# Fitting a minibinder to a YdhG-like protein

The starting design is a helical, 66-residue minibinder set against a YdhG-like domain-containing protein from a Gemmatimonadota bacterium. All structures and outcomes here come from computation, not measurement.

Target: MEIASIFTVTEQALYPWAVPCARRHAARSLTAIRAGAFRRRDLAAAGEVLMRKAKPTTVTEYINAAPKEAQKKLREMRAILKTVAPKATEALKWGSPVFAEKRILFAYTAFKSHLNFMATHPAMEPFKAELAAYRTGEDTIQLPYDKPLPKALIRKIAAFRVKQVRETDARWRY

Starting binder: MDVRNMTIQDIIREMERNPDTPEDVFYAYVREHPDEAYALLAALRRENRRLYRAMRDFYRFVYGDL

Folding the sequences together gives this model.
Amino acid sequence: MEIASIFTVTEQALYPWAVPCARRHAARSLTAIRAGAFRRRDLAAAGEVLMRKAKPTTVTEYINAAPKEAQKKLREMRAILKTVAPKATEALKWGSPVFAEKRILFAYTAFKSHLNFMATHPAMEPFKAELAAYRTGEDTIQLPYDKPLPKALIRKIAAFRVKQVRETDARWRY
Amino acid sequence: MDVRNMTIQDIIREMERNPDTPEDVFYAYVREHPDEAYALLAALRRENRRLYRAMRDFYRFVYGDL
Repeated sequence: MEIASIFTVTEQALYPWAVPCARRHAARSLTAIRAGAFRRRDLAAAGEVLMRKAKPTTVTEYINAAPKEAQKKLREMRAILKTVAPKATEALKWGSPVFAEKRILFAYTAFKSHLNFMATHPAMEPFKAELAAYRTGEDTIQLPYDKPLPKALIRKIAAFRVKQVRETDARWRY
Repeated sequence: MDVRNMTIQDIIREMERNPDTPEDVFYAYVREHPDEAYALLAALRRENRRLYRAMRDFYRFVYGDL
């Protein structure tokens, strides 16, 4: 028996794998999680080839799966971060693009109308005044697609994070 | 790590033992037990407020607003 999520479904995630599994959220019910063979049928149409969106395995695939307007901003974000950390590897982690060396440096996730940039709280702290124009979490900055990316600010925050890792072996979290 | 049979308390201990990226443990658990994500966050809030704030923010980073 699958249980609907008790989390809100107002998420603007662009990708099926970034949405919590379907769960009942109307009424609370006890959970007996089955190893359900959840069918990943995203599309079925009479007379058409059945298509399923494959989970991307590379950052390029991740970006190409986004709407065209989001793709432009995601490519800009990727380019900025690549310039800051040219020797870092890029991979998908938690379904999201990350840049990493010994430690995870930073990450970003695409949503319908914005991307989230995860930079860590210590790397954001020196730039609090400049960040006042944006919605932020503890470690994240929300960057709407309908405004230019603050390229200099992103670069400064990312460079600060790289410096912390290099000089103090700063962990991603603790 | 096989999180299929781990309790929420087991998960919290594993997250505390992974000071680098507790997100790895959190994400693995939520993928395996999607209906327990809220319960895990609630347990974290009671037991480790710093980790709770980090994982709440991480949840929003991956899945969107709560």

The binder's second helix and the preceding loop meet target K93, W94 and the R171–Y174 tail. Its fourth helix lays F61 across the target's strands and D57 beside the target's G137–T140 stretch, while its third helix rests on target F7.

Each candidate mutates the template, meaning the best design so far. Mutations always refer to the binder.

## 1. E23D+A37I

Problem: Binder E23 lies against target W94, hydrogen-bonds to W172 and forms a salt bridge with R173. Binder A37 touches target F7. Is E23D+A37I tolerated without loss of affinity?

Solution: No, predicted affinity falls sharply, and no reliable binding position emerges. The shorter acid, the bulkier isoleucine or both could be responsible.

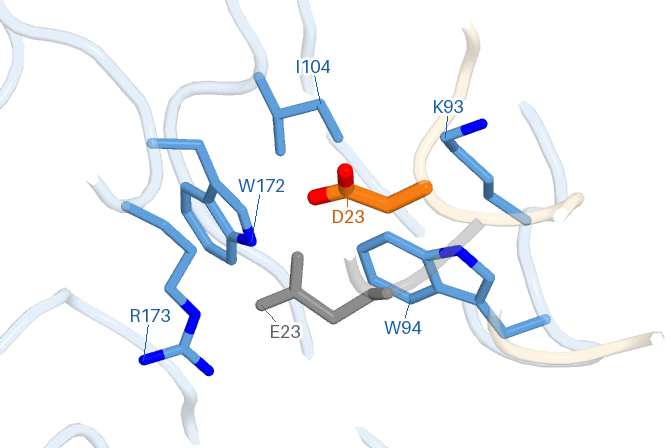
E23D overlaid on the template's pose near target W94, W172 and R173, with the old side chain gray, the new one orange and target residues blue. The close-ups each come from a single predicted structure, whose polar contacts are dashed; the text follows the consensus of the predictions, so the two can differ.

## 2. P19I+Y63F

Problem: Binder P19 meets target Y174, and binder Y63 meets target A18 and P20. Is P19I+Y63F harmful or helpful to the complex?

Solution: Very harmful in the prediction, which leaves the binder's placement uncertain. Losing proline's rigidity or tyrosine's hydroxyl might explain it.

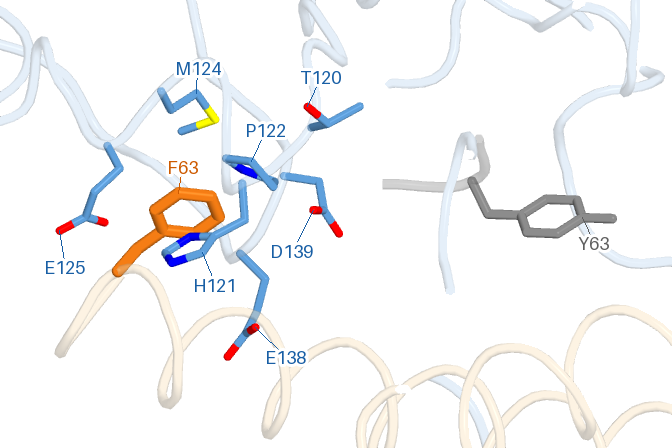
Y63F overlaid on the template's pose, with target H121, P122 and E138.

## 3. F61N+L66K

Problem: Binder F61 nestles among target W94, S96, A107, Y108, T109, N116, M118 and T140. Binder L66 grazes target F7 and T8. Good or bad for binding: F61N+L66K?

Solution: Very bad, as modelled, with no dependable complex. A small, polar asparagine probably cannot fill the ring's place, though L66K may contribute.

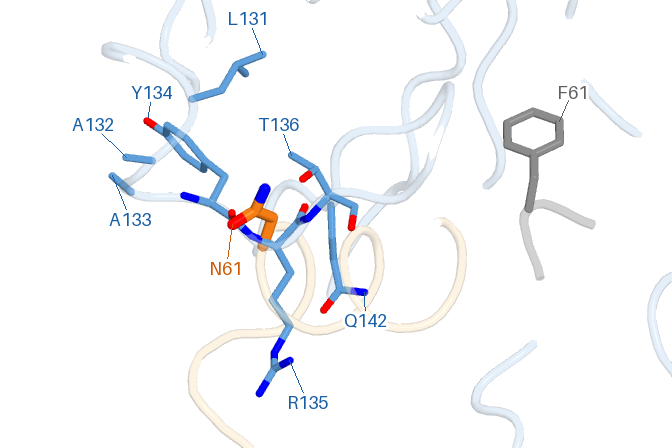
F61N overlaid on the template's pose, with target Y134, R135 and Q142.

## 4. Y27F

Problem: Binder Y27 leans on target W94. Is Y27F tolerated without loss of affinity?

Solution: No, predicted affinity drops. The ring still meets W94, but the binder shifts and its A37, Y38 and L41 leave target F7. The hydroxyl has no identified partner to explain this.

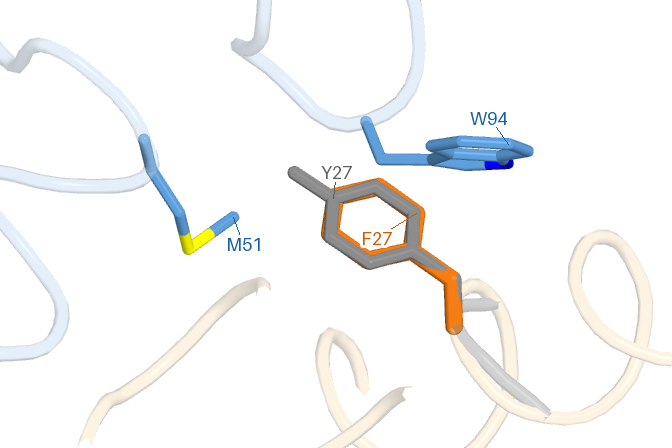
Y27F near target M51 and W94, with the old binder overlaid on the new pose.

## 5. Y38F+F58D

Problem: Binder Y38 contacts target I6 and F7, and binder F58 contacts target W94. Does Y38F+F58D harm or help the complex?

Solution: It does great predicted harm, leaving no trustworthy docking arrangement. Putting a charge against tryptophan is a plausible cost, but neither mutation is tested alone.

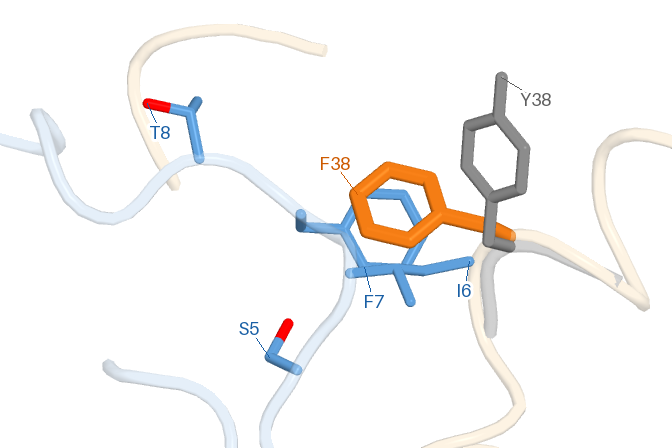
Y38F overlaid on the template's pose near target I6 and F7.

## 6. Y38K

Problem: Binder Y38 sits against the hydrophobic target residues I6 and F7. Good or bad for binding: Y38K?

Solution: Good, by prediction, and Y38K joins the template. The lysine only brushes target I3. Binder R50 and D57 gain hydrogen bonds to the backbone of target Y174 and T140, respectively, while binder A37 loses target F7 and binder R53 loses its salt bridge to target E138. The benefit may therefore be indirect.

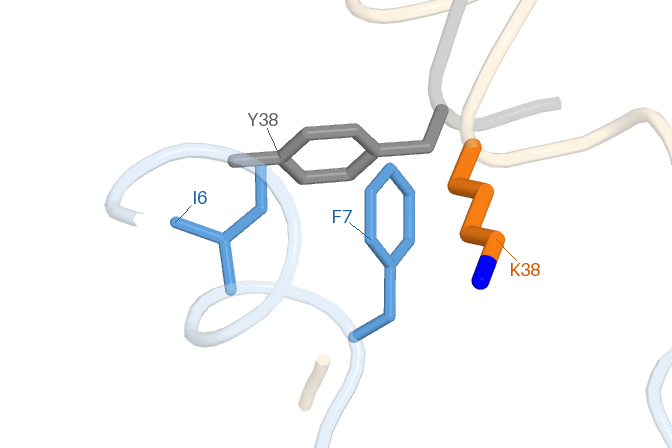
Y38K beside target I6 and F7.

## 7. D35Y+D57Q

Problem: Binder D35 has no lasting target contact, while binder D57 hydrogen-bonds to the backbone of target E138–T140 and to T140's side chain. Is D35Y+D57Q tolerated without loss of affinity?

Solution: No, much predicted affinity is lost. The tyrosine finds no partner, and the glutamine only skims the target. Aspartate's compact carboxylate probably suits those backbone groups better, although D35Y cannot be cleared.

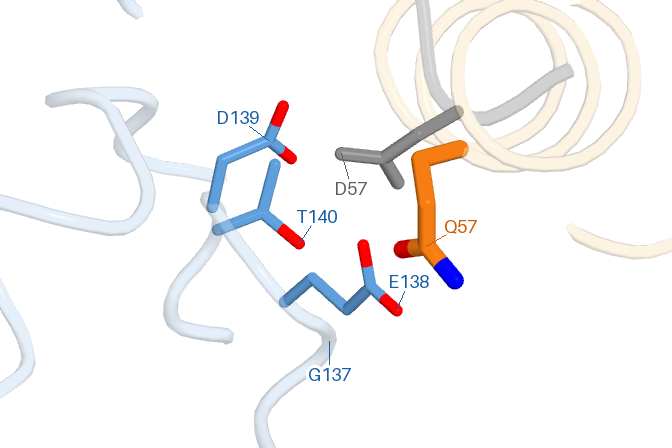
D57Q beside target G137, E138, D139 and T140.

## 8. E23D

Problem: Binder E23 engages target W94, W172 and R173. Is E23D alone harmful or helpful?

Solution: Severely harmful in the model, which cannot place the binder reliably. In this template, an acid one carbon shorter may struggle to reach its partners.

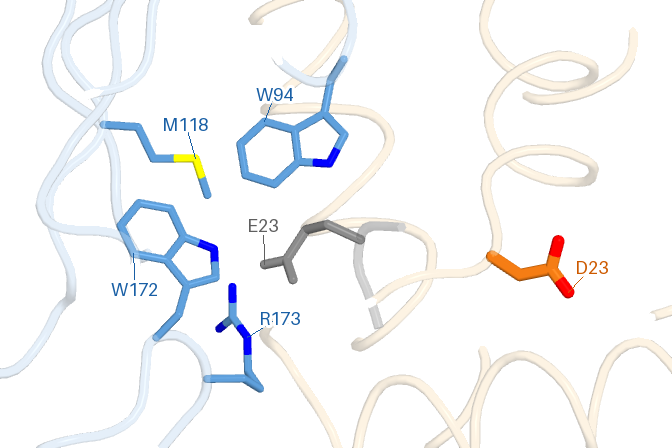
E23D overlaid on the template's pose near target W94, W172 and R173.

## 9. R31M

Problem: Binder R31 lies near another positive charge, target K55. Good or bad for binding: R31M?

Solution: Bad, as predicted. Methionine makes no consistent contact, and the binder moves: its R53 regains the salt bridge to target E138, while its Y63 leaves target A18. The repositioning may outweigh any relief from repulsion.

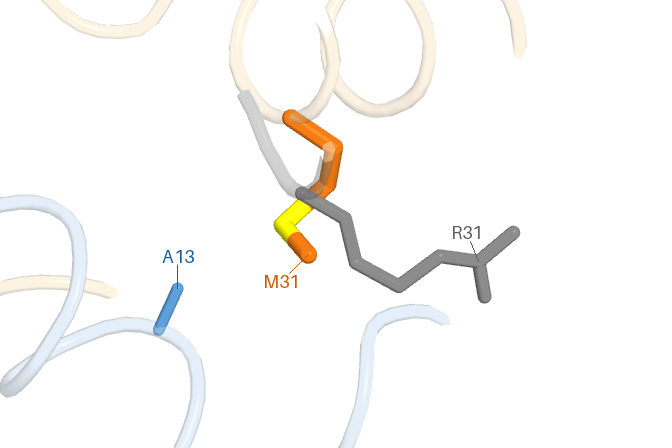
R31M with target A13.

## 10. E23D+V62R

Problem: Binder E23 holds target W94, W172 and R173, while binder V62 only grazes target A13, A18, W94, T109 and F111. Is E23D+V62R tolerated without loss of affinity?

Solution: Yes, and predicted affinity even improves, so both mutations enter the template. Binder R62 hydrogen-bonds to the backbone of target A13, L14 and W94 and rests against the latter two. In the shifted pose, binder D23 keeps the glutamate's interactions, though binder D57 loses target T140.

Only V62R separates this from candidate 8, so it accounts for the rescue. Arginine's long reach to backbone carbonyls probably seats the binder where the shorter acid suffices.

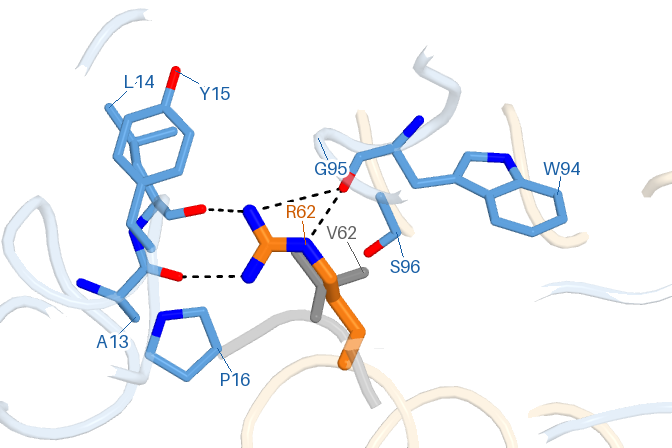
V62R among target A13, L14 and W94.

## 11. R31M

Problem: Binder R31 now rests on target L14. Is R31M harmful or helpful here?

Solution: Neither; the prediction is roughly neutral, and the template stays. Methionine touches target A13 and L14, plausibly standing in for arginine's hydrocarbon stem. Compared with candidate 9, the same mutation behaves differently in new surroundings.

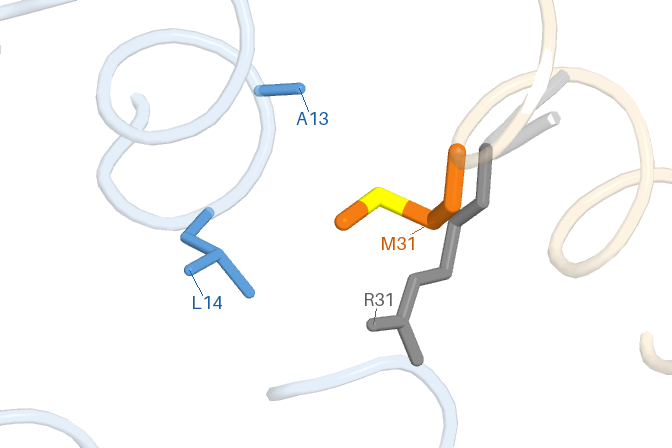
R31M beside target A13 and L14.

## 12. L41F

Problem: Binder L41 no longer has a regular partner on the target. Good or bad for binding: L41F?

Solution: Bad, according to the model. Phenylalanine finds no partner either, and the pose changes, with binder T21 losing target W172. The larger ring may disturb the binder's own packing.

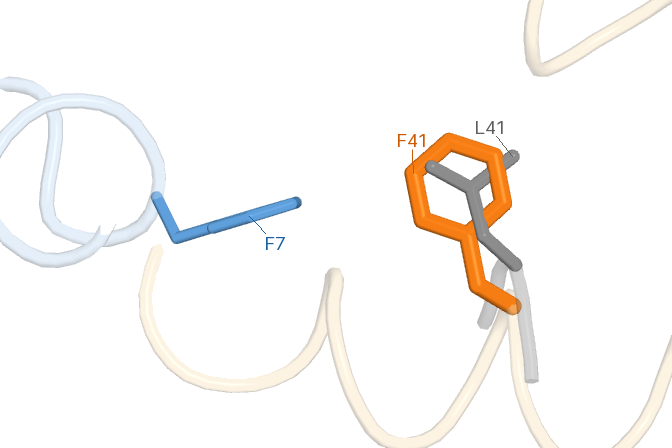
L41F with target F7.

## 13. K38L+Y63F

Problem: Binder K38 makes no persistent target contact, and binder Y63 touches target A13. Is K38L+Y63F tolerated without loss of affinity?

Solution: No, expected affinity drops steeply, and the binding position becomes unclear. Y63F also appears in candidate 2, which casts suspicion on it without isolating it.

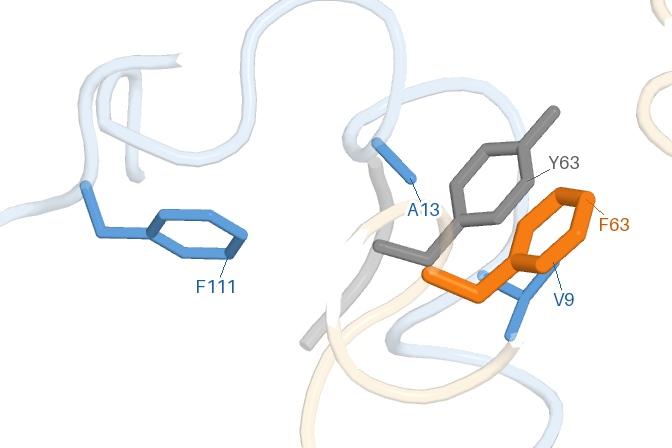
Y63F overlaid on the template's pose near target V9, A13 and F111.

## 14. R60W+D65E

Problem: Binder R60 hydrogen-bonds through its backbone to target N116, and binder D65 hydrogen-bonds to target Q142. Is R60W+D65E harmful or helpful to the complex?

Solution: Helpful, by prediction, and both mutations are carried forward. Tryptophan keeps the backbone bond and spreads over target R135, T136, G137, T140 and Q142. Glutamate forms a salt bridge with target R135, and binder D57 recovers its hydrogen bonds to target T140. Broader packing and charge pairing may both contribute.

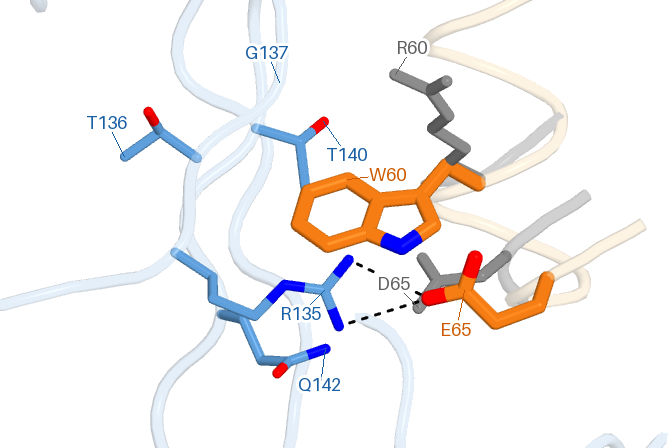
R60W+D65E beside target R135, T136, G137, T140 and Q142.

## 15. Y63W

Problem: Binder Y63 lies against target A13. Good or bad for binding: Y63W?

Solution: Neither good nor bad in the model, so tyrosine stays. Tryptophan only brushes target Q12, A13 and F111, suggesting that its extra surface goes unused.

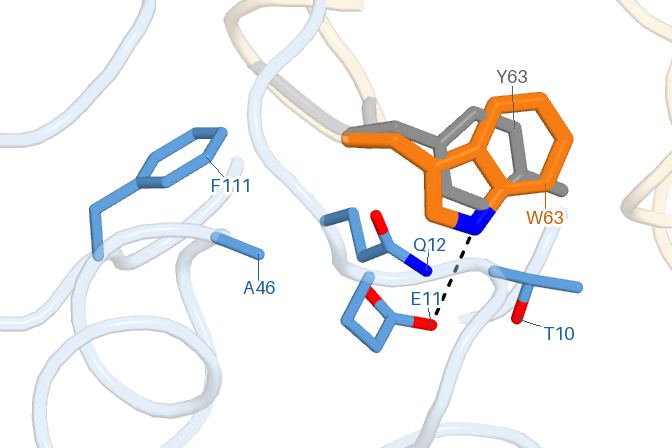
Y63W near target T10, Q12 and F111, with the old binder overlaid on the new pose.

## 16. W60R+R62M

Problem: Binder W60 covers the patch around target R135, and binder R62 bonds to the backbone of target A13, L14 and W94. Is W60R+R62M tolerated without loss of affinity?

Solution: No, the predicted loss is large, and the binder shifts. Its R60 keeps only the backbone bond to target N116, while its M62 simply rests on target W94. Losing the ring's packing and arginine's hydrogen bonds probably both matter.

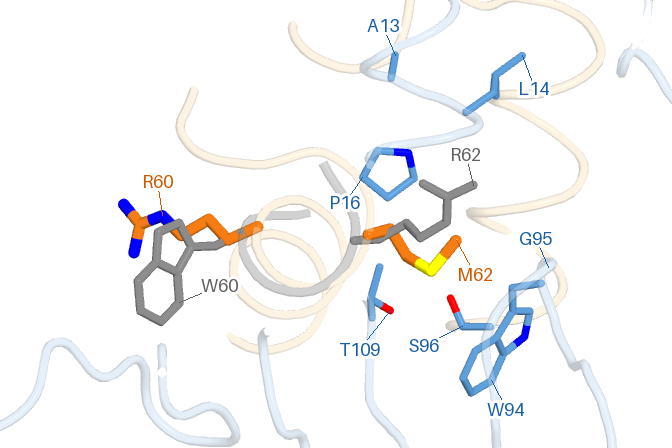
W60R+R62M with target A13, L14, W94 and T109.

## 17. R31S

Problem: Binder R31 now makes only glancing contact with target T10. Does R31S harm or help the complex?

Solution: Neither; predicted binding is about the same, and the template is retained. Serine has no stable target contact, and binder R53 loses its salt bridge to target E138. Neither that bridge nor R31 seems essential in this pose.

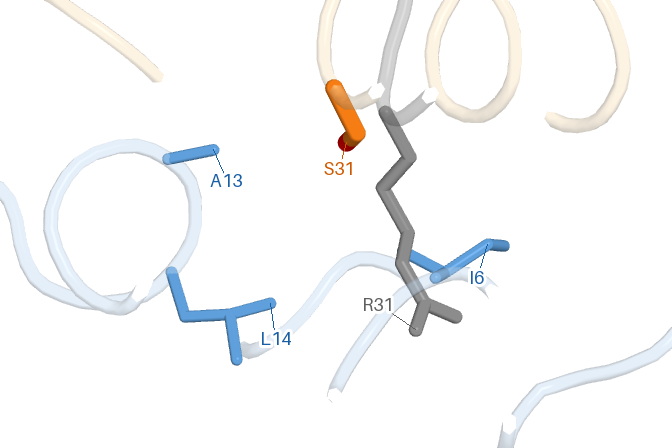
R31S with target I6, A13 and L14.

## 18. A54I+D57G

Problem: Binder A54 sits against target R173, and binder D57 hydrogen-bonds along target E138–T140. Good or bad for binding: A54I+D57G?

Solution: Very bad, as computed, with no credible placement on the target. Isoleucine may crowd R173, while glycine removes the carboxylate and may loosen the helix. Their effects cannot be separated here.

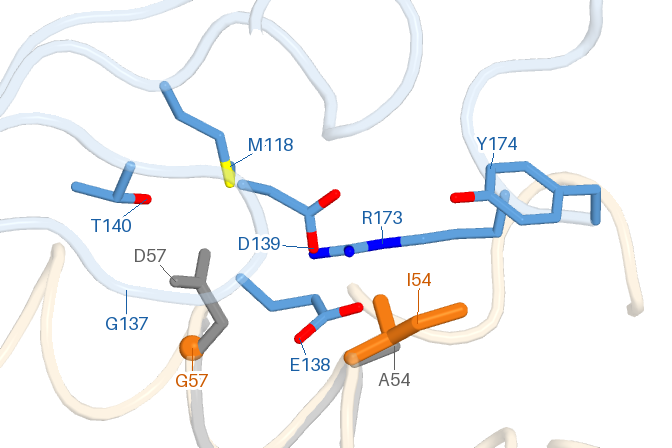
A54I+D57G overlaid on the template's pose near target E138, T140 and R173.

## What this target wants

The best design is candidate 14, which carries E23D+Y38K+R60W+V62R+D65E and is predicted to bind far better than the start.

Final binder: MDVRNMTIQDIIREMERNPDTPDDVFYAYVREHPDEAKALLAALRRENRRLYRAMRDFYWFRYGEL

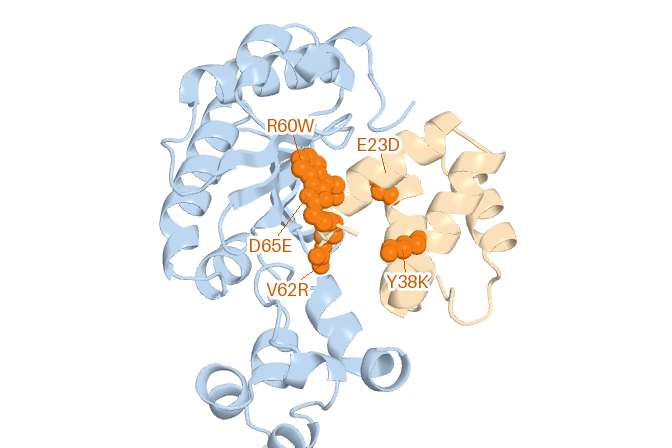
The final complex, with the target pale blue, the binder pale orange and side chains that differ from the start as orange spheres.

The predictions favor a fourth helix that combines aromatic packing with hydrogen bonds to the target's backbone. Binder F58 meets target W94, binder F61 covers the strands, and binder W60 lies over target R135–G137, with binder E65 pairing with R135. For the backbone bonds, they favor a short aspartate at binder position 57 and a long arginine at 62.

On the second helix and its loop, the favored design offers acids to the target's positive charges: binder D20, D23 and D24 pair with target R103, R173 and K93, respectively. Aspartate at 23 fares well only alongside binder R62. Tyrosine is preferred to phenylalanine at binder position 27, and lysine to tyrosine at 38, while position 31 becomes tolerant in the later templates.

The predictions argue against phenylalanine at binder position 41. With less certainty, because the mutations come in pairs, they also discourage phenylalanine at 63, extra bulk at 54, polar replacements for the rings at 58, 60 and 61, and giving up the backbone-binding side chains at 57 and 62.